The target was a putative transcriptional regulator from Sporocytophaga, possibly a single domain of the full protein. Its binding site spanned helical residues and adjoining strands and loops.

Target sequence: MAIKPDERIKQIEKMAKALGDKNRLVILQTIAEKGCVNCTEFTEVINLAQPSVSHHIKILVDSGLINSDKEGRFVKLCINRENIEEFNAFLNDINKF

Starting binder, a 124-residue nanobody (VHH) numbered sequentially along its chain: QVQLVESGGGLVQAGGSLKVSCAASGRTSSIIHIAWFRQAPGKEREFVSGILFDVIRLYADSVKGRFTISRDNTKNTVSLQMDSLKPEDTAVYYCAAMVKLYEDVEDPDNFAYWGQGTQVTVSS

Modelled complex:
């Protein structure tokens, strides 16, 4: 899949901004440890009110770091491995020079 | 402490389009999931579409590809654009809000606040 250069940078920017928050890093670690998680599993890991959790999930999904998978009437949140790999490739490209 | 008001219902011929809107007021920051349900005569309420975490758009299989849900955060308004309407879409359409997170995002019992509904009638 080929992404135009300006869209690649915009995507990298969104992911970088989303990573810049302690609560979002904890959410990502929780998802990564379990592979995919039901959307209710964050409340005990993160000591935040439900609307604050919703805010963080919105940012993570908008960034492409996580995606959603609908299983019937349930929604699971999963790491977007393709986008994580793109972010890593970007950093590796910078590090090669 | 959340008030929901639907608008935009009406009569339309099959194949036509209609847009229904839901205006939320009150403690709208508490809303985690806002959704449209519908109820046809003699049937139970069924999930149509929703926005979870203000970002994840959900659709029932029967409306996927024909209906589009959108949100205007500046007006706390959620709209459902309904295209290619069929007589089977005839129902009262309800806006509902979930303020506590539940695993089943389509169960009407998990939605604490409801609008009064707006009638959508699709004639052949």
């Amino acid at each position: 899949m080929a992404i135009k250069p300006d869209e690649r940078i915009k995507q990298i920017e969104k992911m970088a901004k989303a990573l810049g928050d302690k609560n979002r890093l904890v959410i990502l670690q929780t998802i990564a440890e379990k592979g995919c998680v039901n959307c209710t599993e964050f409340t005990e890991v993160i000591n935040l009110a439900q609307p604050s959790v919703s805010h963080h999930i919105k940012i993570l999904v908008d960034s492409g770091l996580i995606n959603s998978d609908k299983e019937g009437r349930f929604v699971k949140l999963c790491i977007n491995r393709e986008n994580i790999e793109e972010f890593n490739a970007f950093l590796n490209d910078i590090n090669k020079f | 402490q959340v008030q929901l008001v639907e608008s935009g219902g009406g009569l339309v011929q099959a194949g036509g389009s209609l847009k229904v809107s839901c205006a939320a007021s009150g403690r709208t920051s508490s809303i985690i999931h806002i959704a449209w349900f519908r109820q046809a005569p003699g049937k139970e309420r069924e999930f149509v579409s929703g926005i979870l975490f203000d970002v994840i758009r959900l659709y029932a299989d029967s409306v996927k590809g024909r209906f589009t849900i959108s949100r205007d955060n500046t007006k706390n308004t959620v709209s459902l654009q309904m295209d290619s309407l069929k007589p089977e879409d005839t129902a009262v359409y309800y806006c509902a809000a979930m303020v506590k997170l539940y695993e089943d995002v389509e169960d009407p019992d998990n939605f604490a606040y409801w609008g009064q509904g707006t009638q959508v009638t699709v004639s052949s």

All structures and binding effects described here were computed, and none was measured. At the outset, the binder's CDR2 lay against the target's helical face from Ser54 to Val61 and against strand residues Ser68, Lys70 and Val75. CDR3 met the target around Asn38 to Thr40 and Lys70 to Phe74, while CDR1 reached its Gln50. Every substitution was made in the binder, and each design was built on and compared with the best design so far.

The first design combined V55I in CDR2 with K100R in CDR3. Val55 had packed against the target's Lys58 and Val61, whereas Lys100 had no stable contact. The design was predicted to bind better and became the best so far. Ile55 also reached the target's Asp62, and the binder's Asp54 gained a salt bridge to Lys58. Since Arg100 formed no lasting contact, fuller coverage of the helix by isoleucine was the likelier explanation, although the substitutions were not separated.

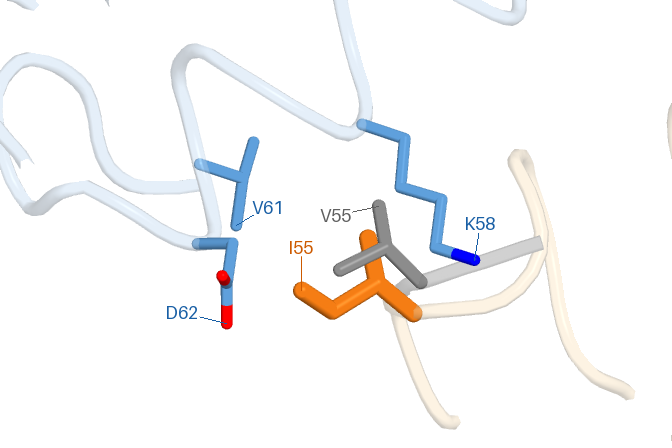
V55I is shown beside the target's Lys58, Val61 and Asp62, with the old side chain gray, the new one orange and target residues blue. Here and below, any dashes link polar atoms that lie close in one sampled model; a bond that most other predictions lack is treated as absent in the text.

Next, I55V removed that extra carbon and E103K reversed a charge in CDR3. Ile55 had touched the target's Lys58, Val61 and Asp62, while Glu103 had rested on Asn38, Thr40 and Phe74 and hydrogen-bonded to Thr40. The calculation disfavored this pair. Val55 no longer reached Asp62, Lys103 kept the packing without the hydrogen bond, and the binder's Ile32 left Gln50. Lysine cannot accept a hydrogen bond as a carboxylate does, which may have added to the cost of shortening residue 55.

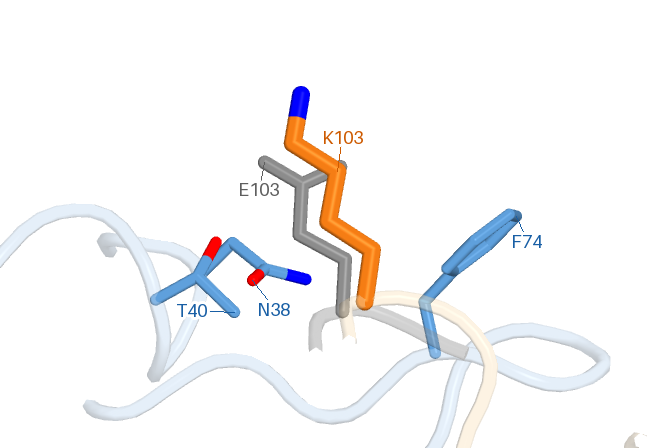
E103K is shown with the target's Asn38, Thr40 and Phe74.

I55T and I56M altered neighboring CDR2 residues, which had contacted the target's Lys58, Val61 and Asp62 and its Ser68, respectively. Binding was predicted to be far worse. No reliable bound arrangement emerged, so new contacts could not be assigned. Replacing two branched hydrophobic side chains with a smaller polar one and a flexible one may have loosened the loop's fit.

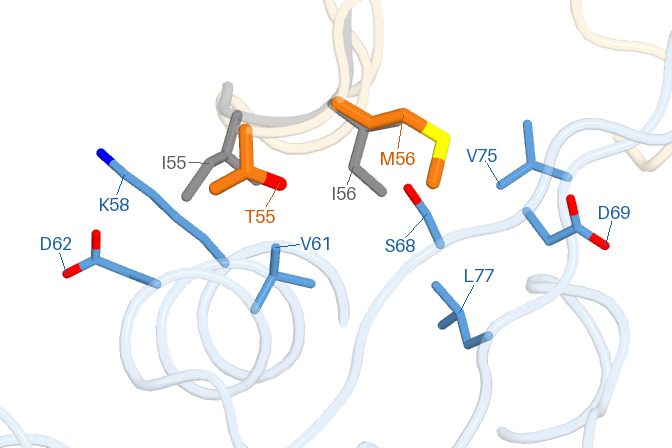
I55T and I56M are overlaid on the earlier pose near the target's Lys58, Val61, Asp62 and Ser68.

Two conservative CDR3 substitutions, L101I and E103D, followed. Leu101 had packed on the target's Cys39 and Thr40, with a backbone hydrogen bond to Gln50, and Glu103 had lain against Asn38, Thr40 and Phe74, hydrogen-bonding to Thr40. This design was superior by the score, and both substitutions were carried forward. Ile101 preserved the earlier interactions and extended its packing to Thr43, Gln50 and Val53. Asp103 likewise kept its predecessor's contacts and added hydrogen bonds to the backbone of Cys39 and Thr40. Isoleucine's earlier branch point probably fitted the patch more closely, and the shorter acid appeared well placed at the start of a helix, where backbone NH groups are exposed. Either or both could have accounted for the gain.

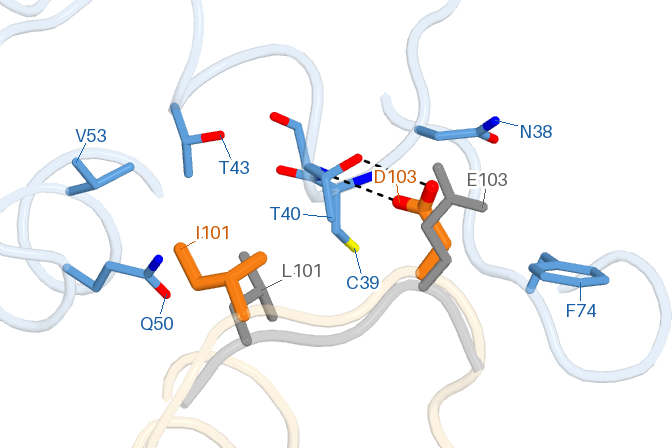
L101I and E103D are shown among the target's Asn38, Cys39, Thr40, Thr43, Gln50, Val53 and Phe74.

H33Q in CDR1 was paired with Y102R in CDR3. His33 had no persistent target contact, and Tyr102 only grazed the target's Cys39 and Thr40. The pair was predicted to be neutral and was not retained. Gln33 and Arg102 remained similarly peripheral, which probably explained the tolerance, although the binder's Val105 gained contact with the target's Val75.

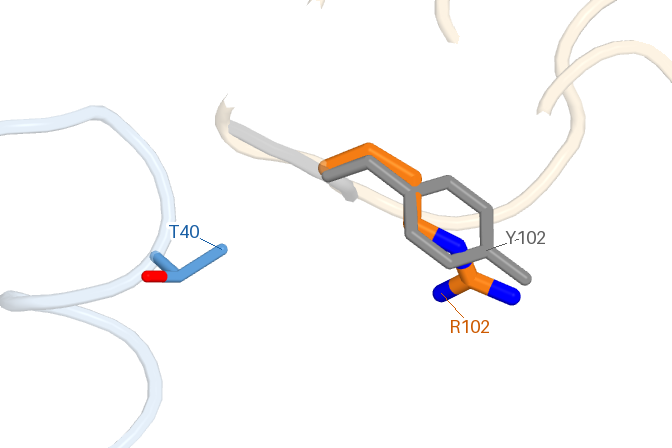
Y102R is shown near the target's Thr40.

In CDR2, I56T and L58I replaced residues that had rested on the target's Val61 and Ser68 and on its Lys70 and Val75, respectively. They were predicted to impair binding severely. Thr56 retained only Ser68 and Ile58 only Lys70. Other contacts shifted as well, with the binder's Ile32, Phe53 and Ile55 losing the target's Gln50, Ser54 and Lys58, respectively, despite some new packing elsewhere. Uncovering the two target valines suggested that both hydrophobic character and side-chain shape mattered here.

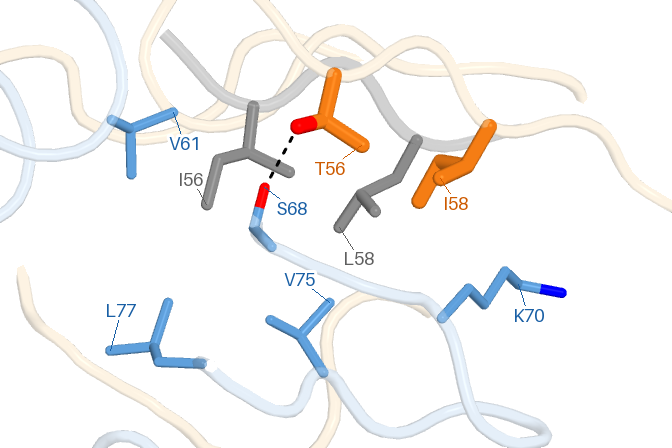
I56T and L58I are shown with the target's Val61, Ser68, Lys70 and Val75.

R57P in CDR2 and D109E in CDR3 changed residues that had no regular contact with the target. Predicted binding was essentially unchanged, and the best design so far stood. Neither replacement engaged the target, and the binder's Ile32 lost its contact with Gln50 at little apparent cost. Even proline seemed tolerable at position 57, although it lay between two interface residues.

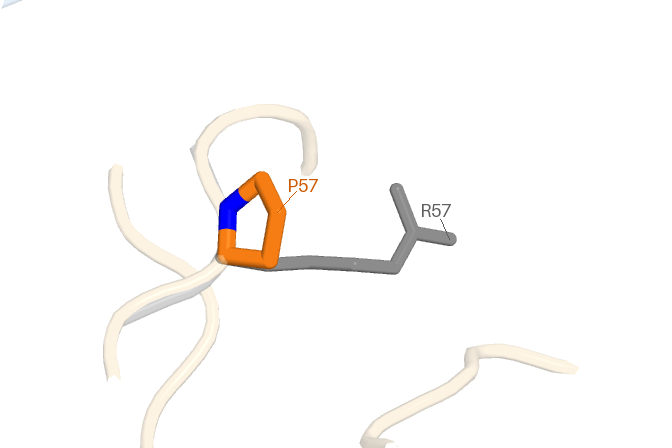
R57P is shown, with no target residue close enough to be drawn.

Y102R was then combined with S30N in CDR1. Ser30 had brushed the target's Pro51, and Tyr102 its Cys39 and Thr40. The calculation neither favored nor disfavored the design, which was set aside. Asn30 had no consistent contact and Arg102 stayed marginal, again suggesting that these edge positions contributed little.

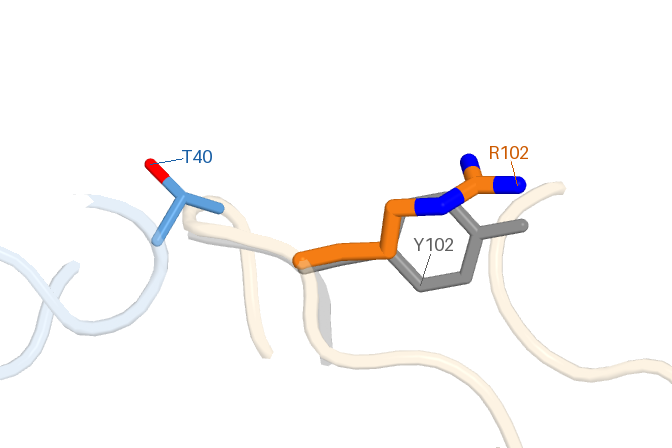
Y102R is shown beside the target's Thr40.

F53G and D54Y fell in the middle of CDR2. Phe53 had packed against the target's Cys39, Ser54 and Ile57, and Asp54 had lain against Lys58 and formed a salt bridge with it. The design was strongly disfavored by the calculation and could not be placed on the target with confidence. Glycine removed the aromatic ring and tyrosine removed the negative charge, so either loss could have undermined the loop's hold on the helix.

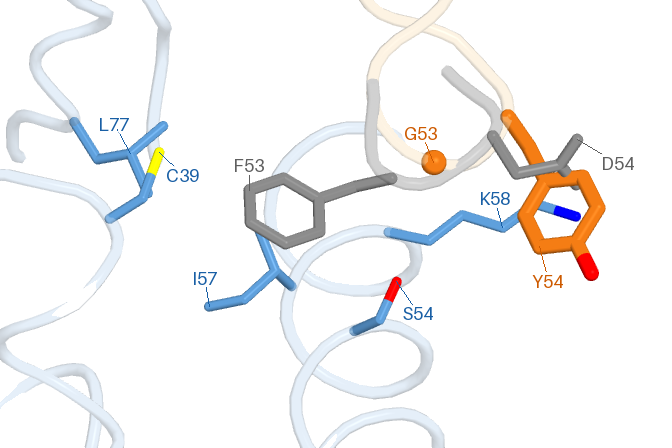
F53G and D54Y are overlaid on the earlier pose with the target's Cys39, Ser54, Ile57 and Lys58.

Another design joined I32M in CDR1 to F53R. Ile32 had touched the target's Gln50, and Phe53 its Cys39, Ser54 and Ile57. The result was far inferior by the score, again without a dependable pose. Arginine would have brought a positive charge onto a largely nonpolar patch close to the target's Lys58. Both designs lacking Phe53 thus pointed to a need for its ring, although each carried a second substitution.

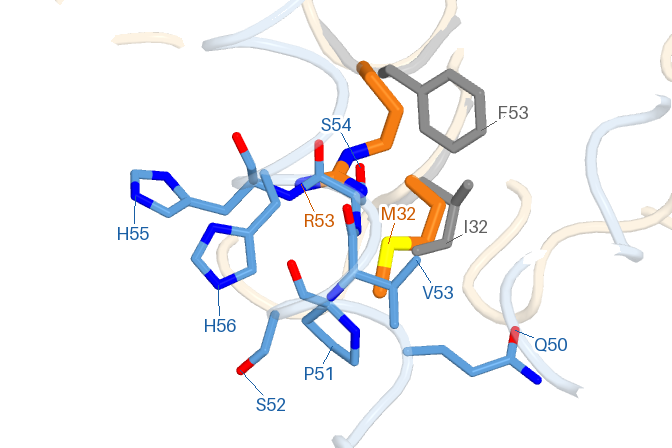
I32M and F53R are overlaid on the earlier pose near the target's Gln50, Pro51, Val53 and Ser54.

L52Y and Y102H came next. Leu52 in CDR2 had packed on the target's Val75, while Tyr102 lay at the fringe of Cys39 and Thr40. This design was predicted to bind worse. Tyr52 touched Cys39 as well as Val75, His102 only skimmed Thr40, and the binder's Val105 gained contact with Val75. The contacts did not explain the decline, but the earlier tolerance at position 102 made a poor fit of the bulkier Tyr52 plausible.

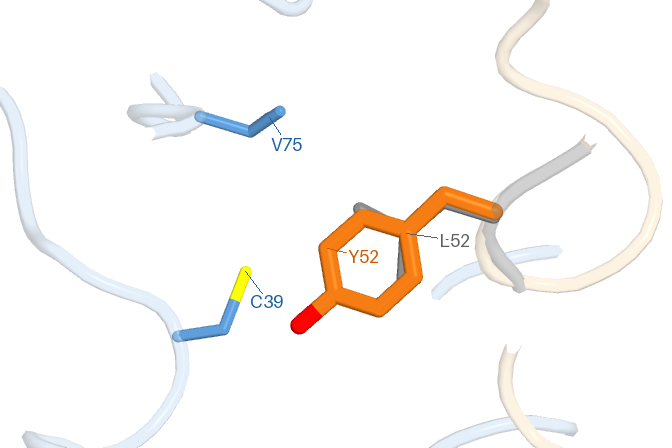
L52Y is shown with the target's Cys39 and Val75.

H33Q was next paired with M98R in CDR3. Neither His33 nor Met98 had maintained contact with the target. The combination was predicted to be beneficial and became the best design so far. Gln33 and Arg98 also stayed clear of the target. The binder's Val105 gained packing on Val75, but that had also occurred in designs predicted to be no better. An indirect effect on loop conformation was possible, and the earlier neutral design containing H33Q hinted at a role for Arg98 without isolating it.

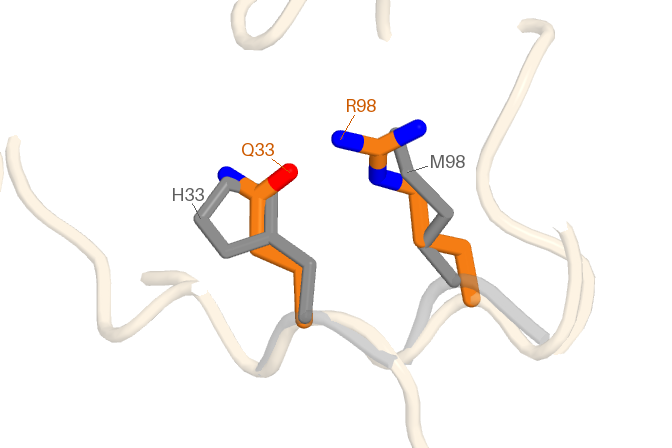
H33Q and M98R are shown, with no target residue near enough to be drawn.

R100K and I101A changed adjacent CDR3 positions. Arg100 had lightly touched the target's Gln50, whereas Ile101 had covered Cys39, Thr40, Thr43, Gln50 and Val53 and made a backbone hydrogen bond to Gln50. A large impairment of binding was predicted. Lys100 had no stable contact, and Ala101 kept only Thr40 and Thr43, losing the hydrogen bond. The binder's Asp103 gained a hydrogen bond to Asn38, but its Ile55 and Ile56 lost Asp62 and Val61, respectively. A methyl group was probably too small to fill the patch.

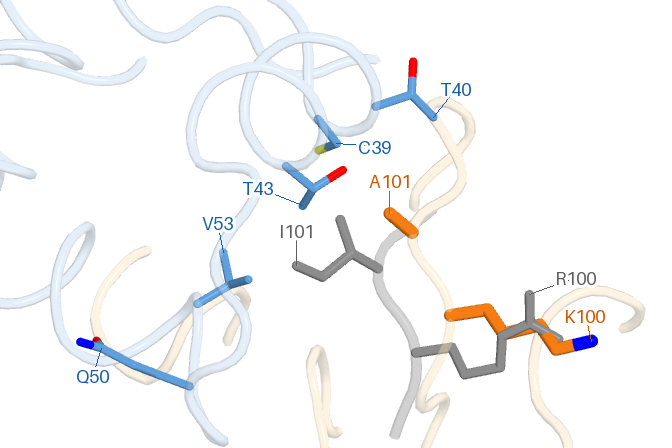
R100K and I101A are shown with the target's Cys39, Thr40, Thr43, Gln50 and Val53.

I101A was also combined with L52F. Leu52 had rested on the target's Val75, and Ile101 on the patch between Cys39 and Val53. The substitutions were predicted to be highly deleterious. Phe52 reached Cys39 in addition to Val75, but Ala101 touched only Cys39, and the salt bridge from the binder's Asp54 to Lys58 disappeared. The recurrence of a large decline with Ala101, this time with Arg100 intact, implicated the lost isoleucine, although the ring at position 52 may have contributed.

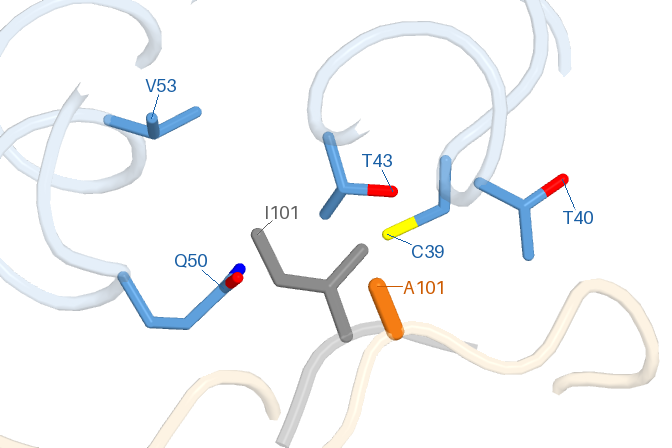
I101A is shown against the target's Cys39, Thr40, Thr43, Gln50 and Val53.

L52T and D54S introduced small hydroxyl-bearing residues into CDR2, where Leu52 had contacted the target's Val75 and Asp54 had paired with its Lys58. The design was predicted to bind much worse. In the altered pose, Thr52 lay against the target's Val26, outside the original site, and Ser54 made no sustained contact. Losing both hydrophobic packing and charge pairing may have left the loop unable to hold its place.

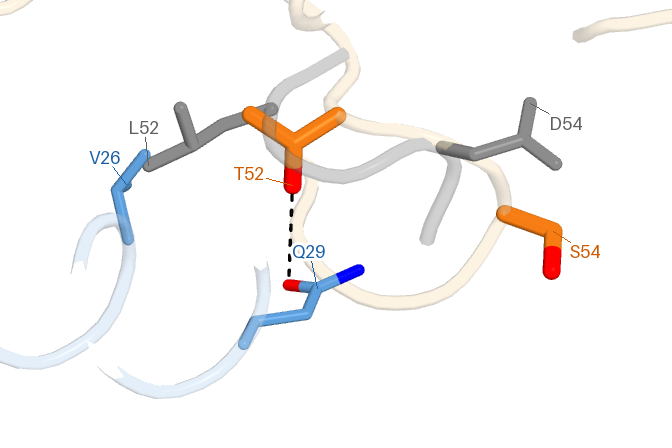
L52T and D54S are shown near the target's Val26 and Gln29, with the earlier binder overlaid on the new pose.

R100K was then paired with I101N. Arg100 had grazed the target's Gln50, and Ile101 had filled the neighboring patch from Cys39 to Val53. By the score, this design was markedly inferior. Lys100 again lacked a lasting contact. Asn101 packed only on Cys39 and hydrogen-bonded to its backbone and to Thr43, but lost the backbone bond to Gln50. Other CDR3 residues gained contacts with the target's Asn38, Lys70 and Arg73. These additions apparently could not replace the broad nonpolar packing of isoleucine.

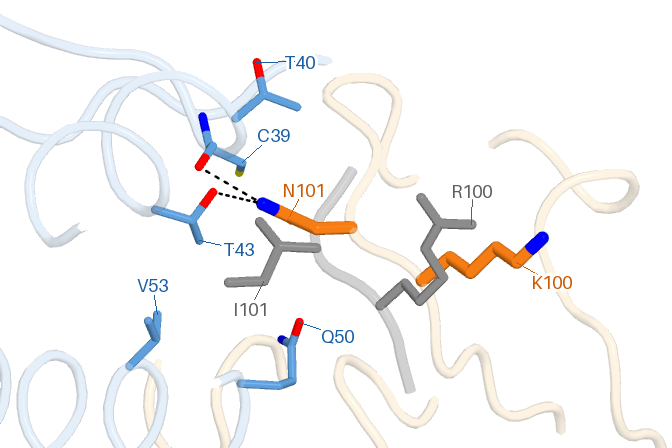
R100K and I101N are shown with the target's Cys39, Thr40, Thr43, Gln50 and Val53.

I32S and I55Q made two hydrophobic positions polar. Ile32 had contacted the target's Gln50, and Ile55 its Lys58, Val61 and Asp62. The pair was predicted to impair binding. Ser32 only brushed the target's Ser54, while Gln55 kept Val61 and Asp62 and hydrogen-bonded to the latter, but left Lys58. That lysine instead met the binder's Phe53 and the backbone of its Ser29 and Ile31, and the binder's Leu58 lost Val75. Once more, new hydrogen bonds seemed insufficient to offset lost hydrophobic packing.

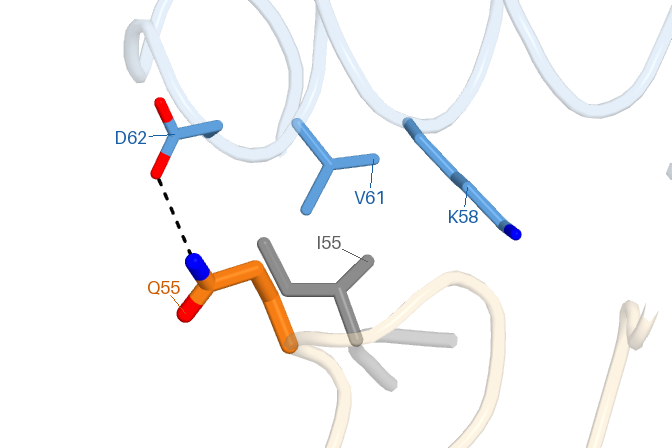
I55Q is shown with the target's Lys58, Val61 and Asp62.

The best design overall carried H33Q, V55I, M98R, K100R, L101I and E103D. It was predicted to bind far better than the starting nanobody, with a confidently modelled interface.

Final sequence: QVQLVESGGGLVQAGGSLKVSCAASGRTSSIIQIAWFRQAPGKEREFVSGILFDIIRLYADSVKGRFTISRDNTKNTVSLQMDSLKPEDTAVYYCAARVRIYDDVEDPDNFAYWGQGTQVTVSS

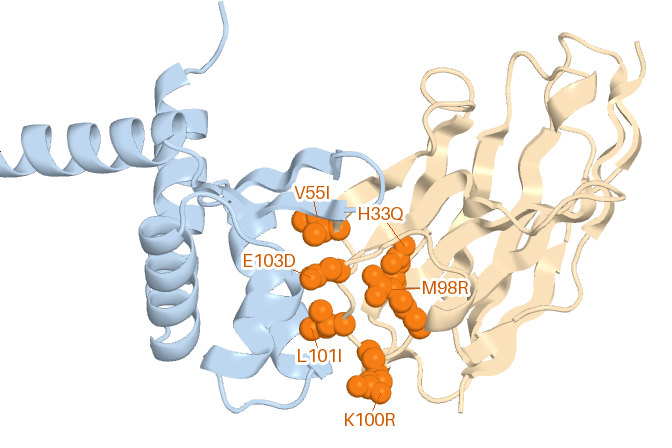
The final complex is shown with the target pale blue, the binder pale orange and the side chains that differ from the start as orange spheres.

For this target, the predictions favored close hydrophobic packing supported by well-placed acids. In CDR3, they favored isoleucine at position 101, over the target's Cys39, Thr40, Thr43, Gln50 and Val53, and aspartate at 103, against the backbone of Cys39 and Thr40. In CDR2, they favored Phe53 against the target's Cys39 and Ile57, isoleucines at 55 and 56 around Val61, leucines at 52 and 58 on Val75, and Asp54 opposite Lys58. The binder's Asp104 and Glu106 formed salt bridges to the target's Arg73 and Lys70, and its Val105 made a backbone hydrogen bond to Arg73, although these three were never varied.

Binder positions 30, 57, 102 and 109 appeared tolerant, while Gln33, Arg98 and Arg100 accompanied predicted gains without a clear direct role. The calculations argued against small or polar replacements for the main hydrophobic residues, aromatic rings at 52, and loss of the acids at 54 and 103. Because substitutions were always made in pairs, each single-position preference remained an inference.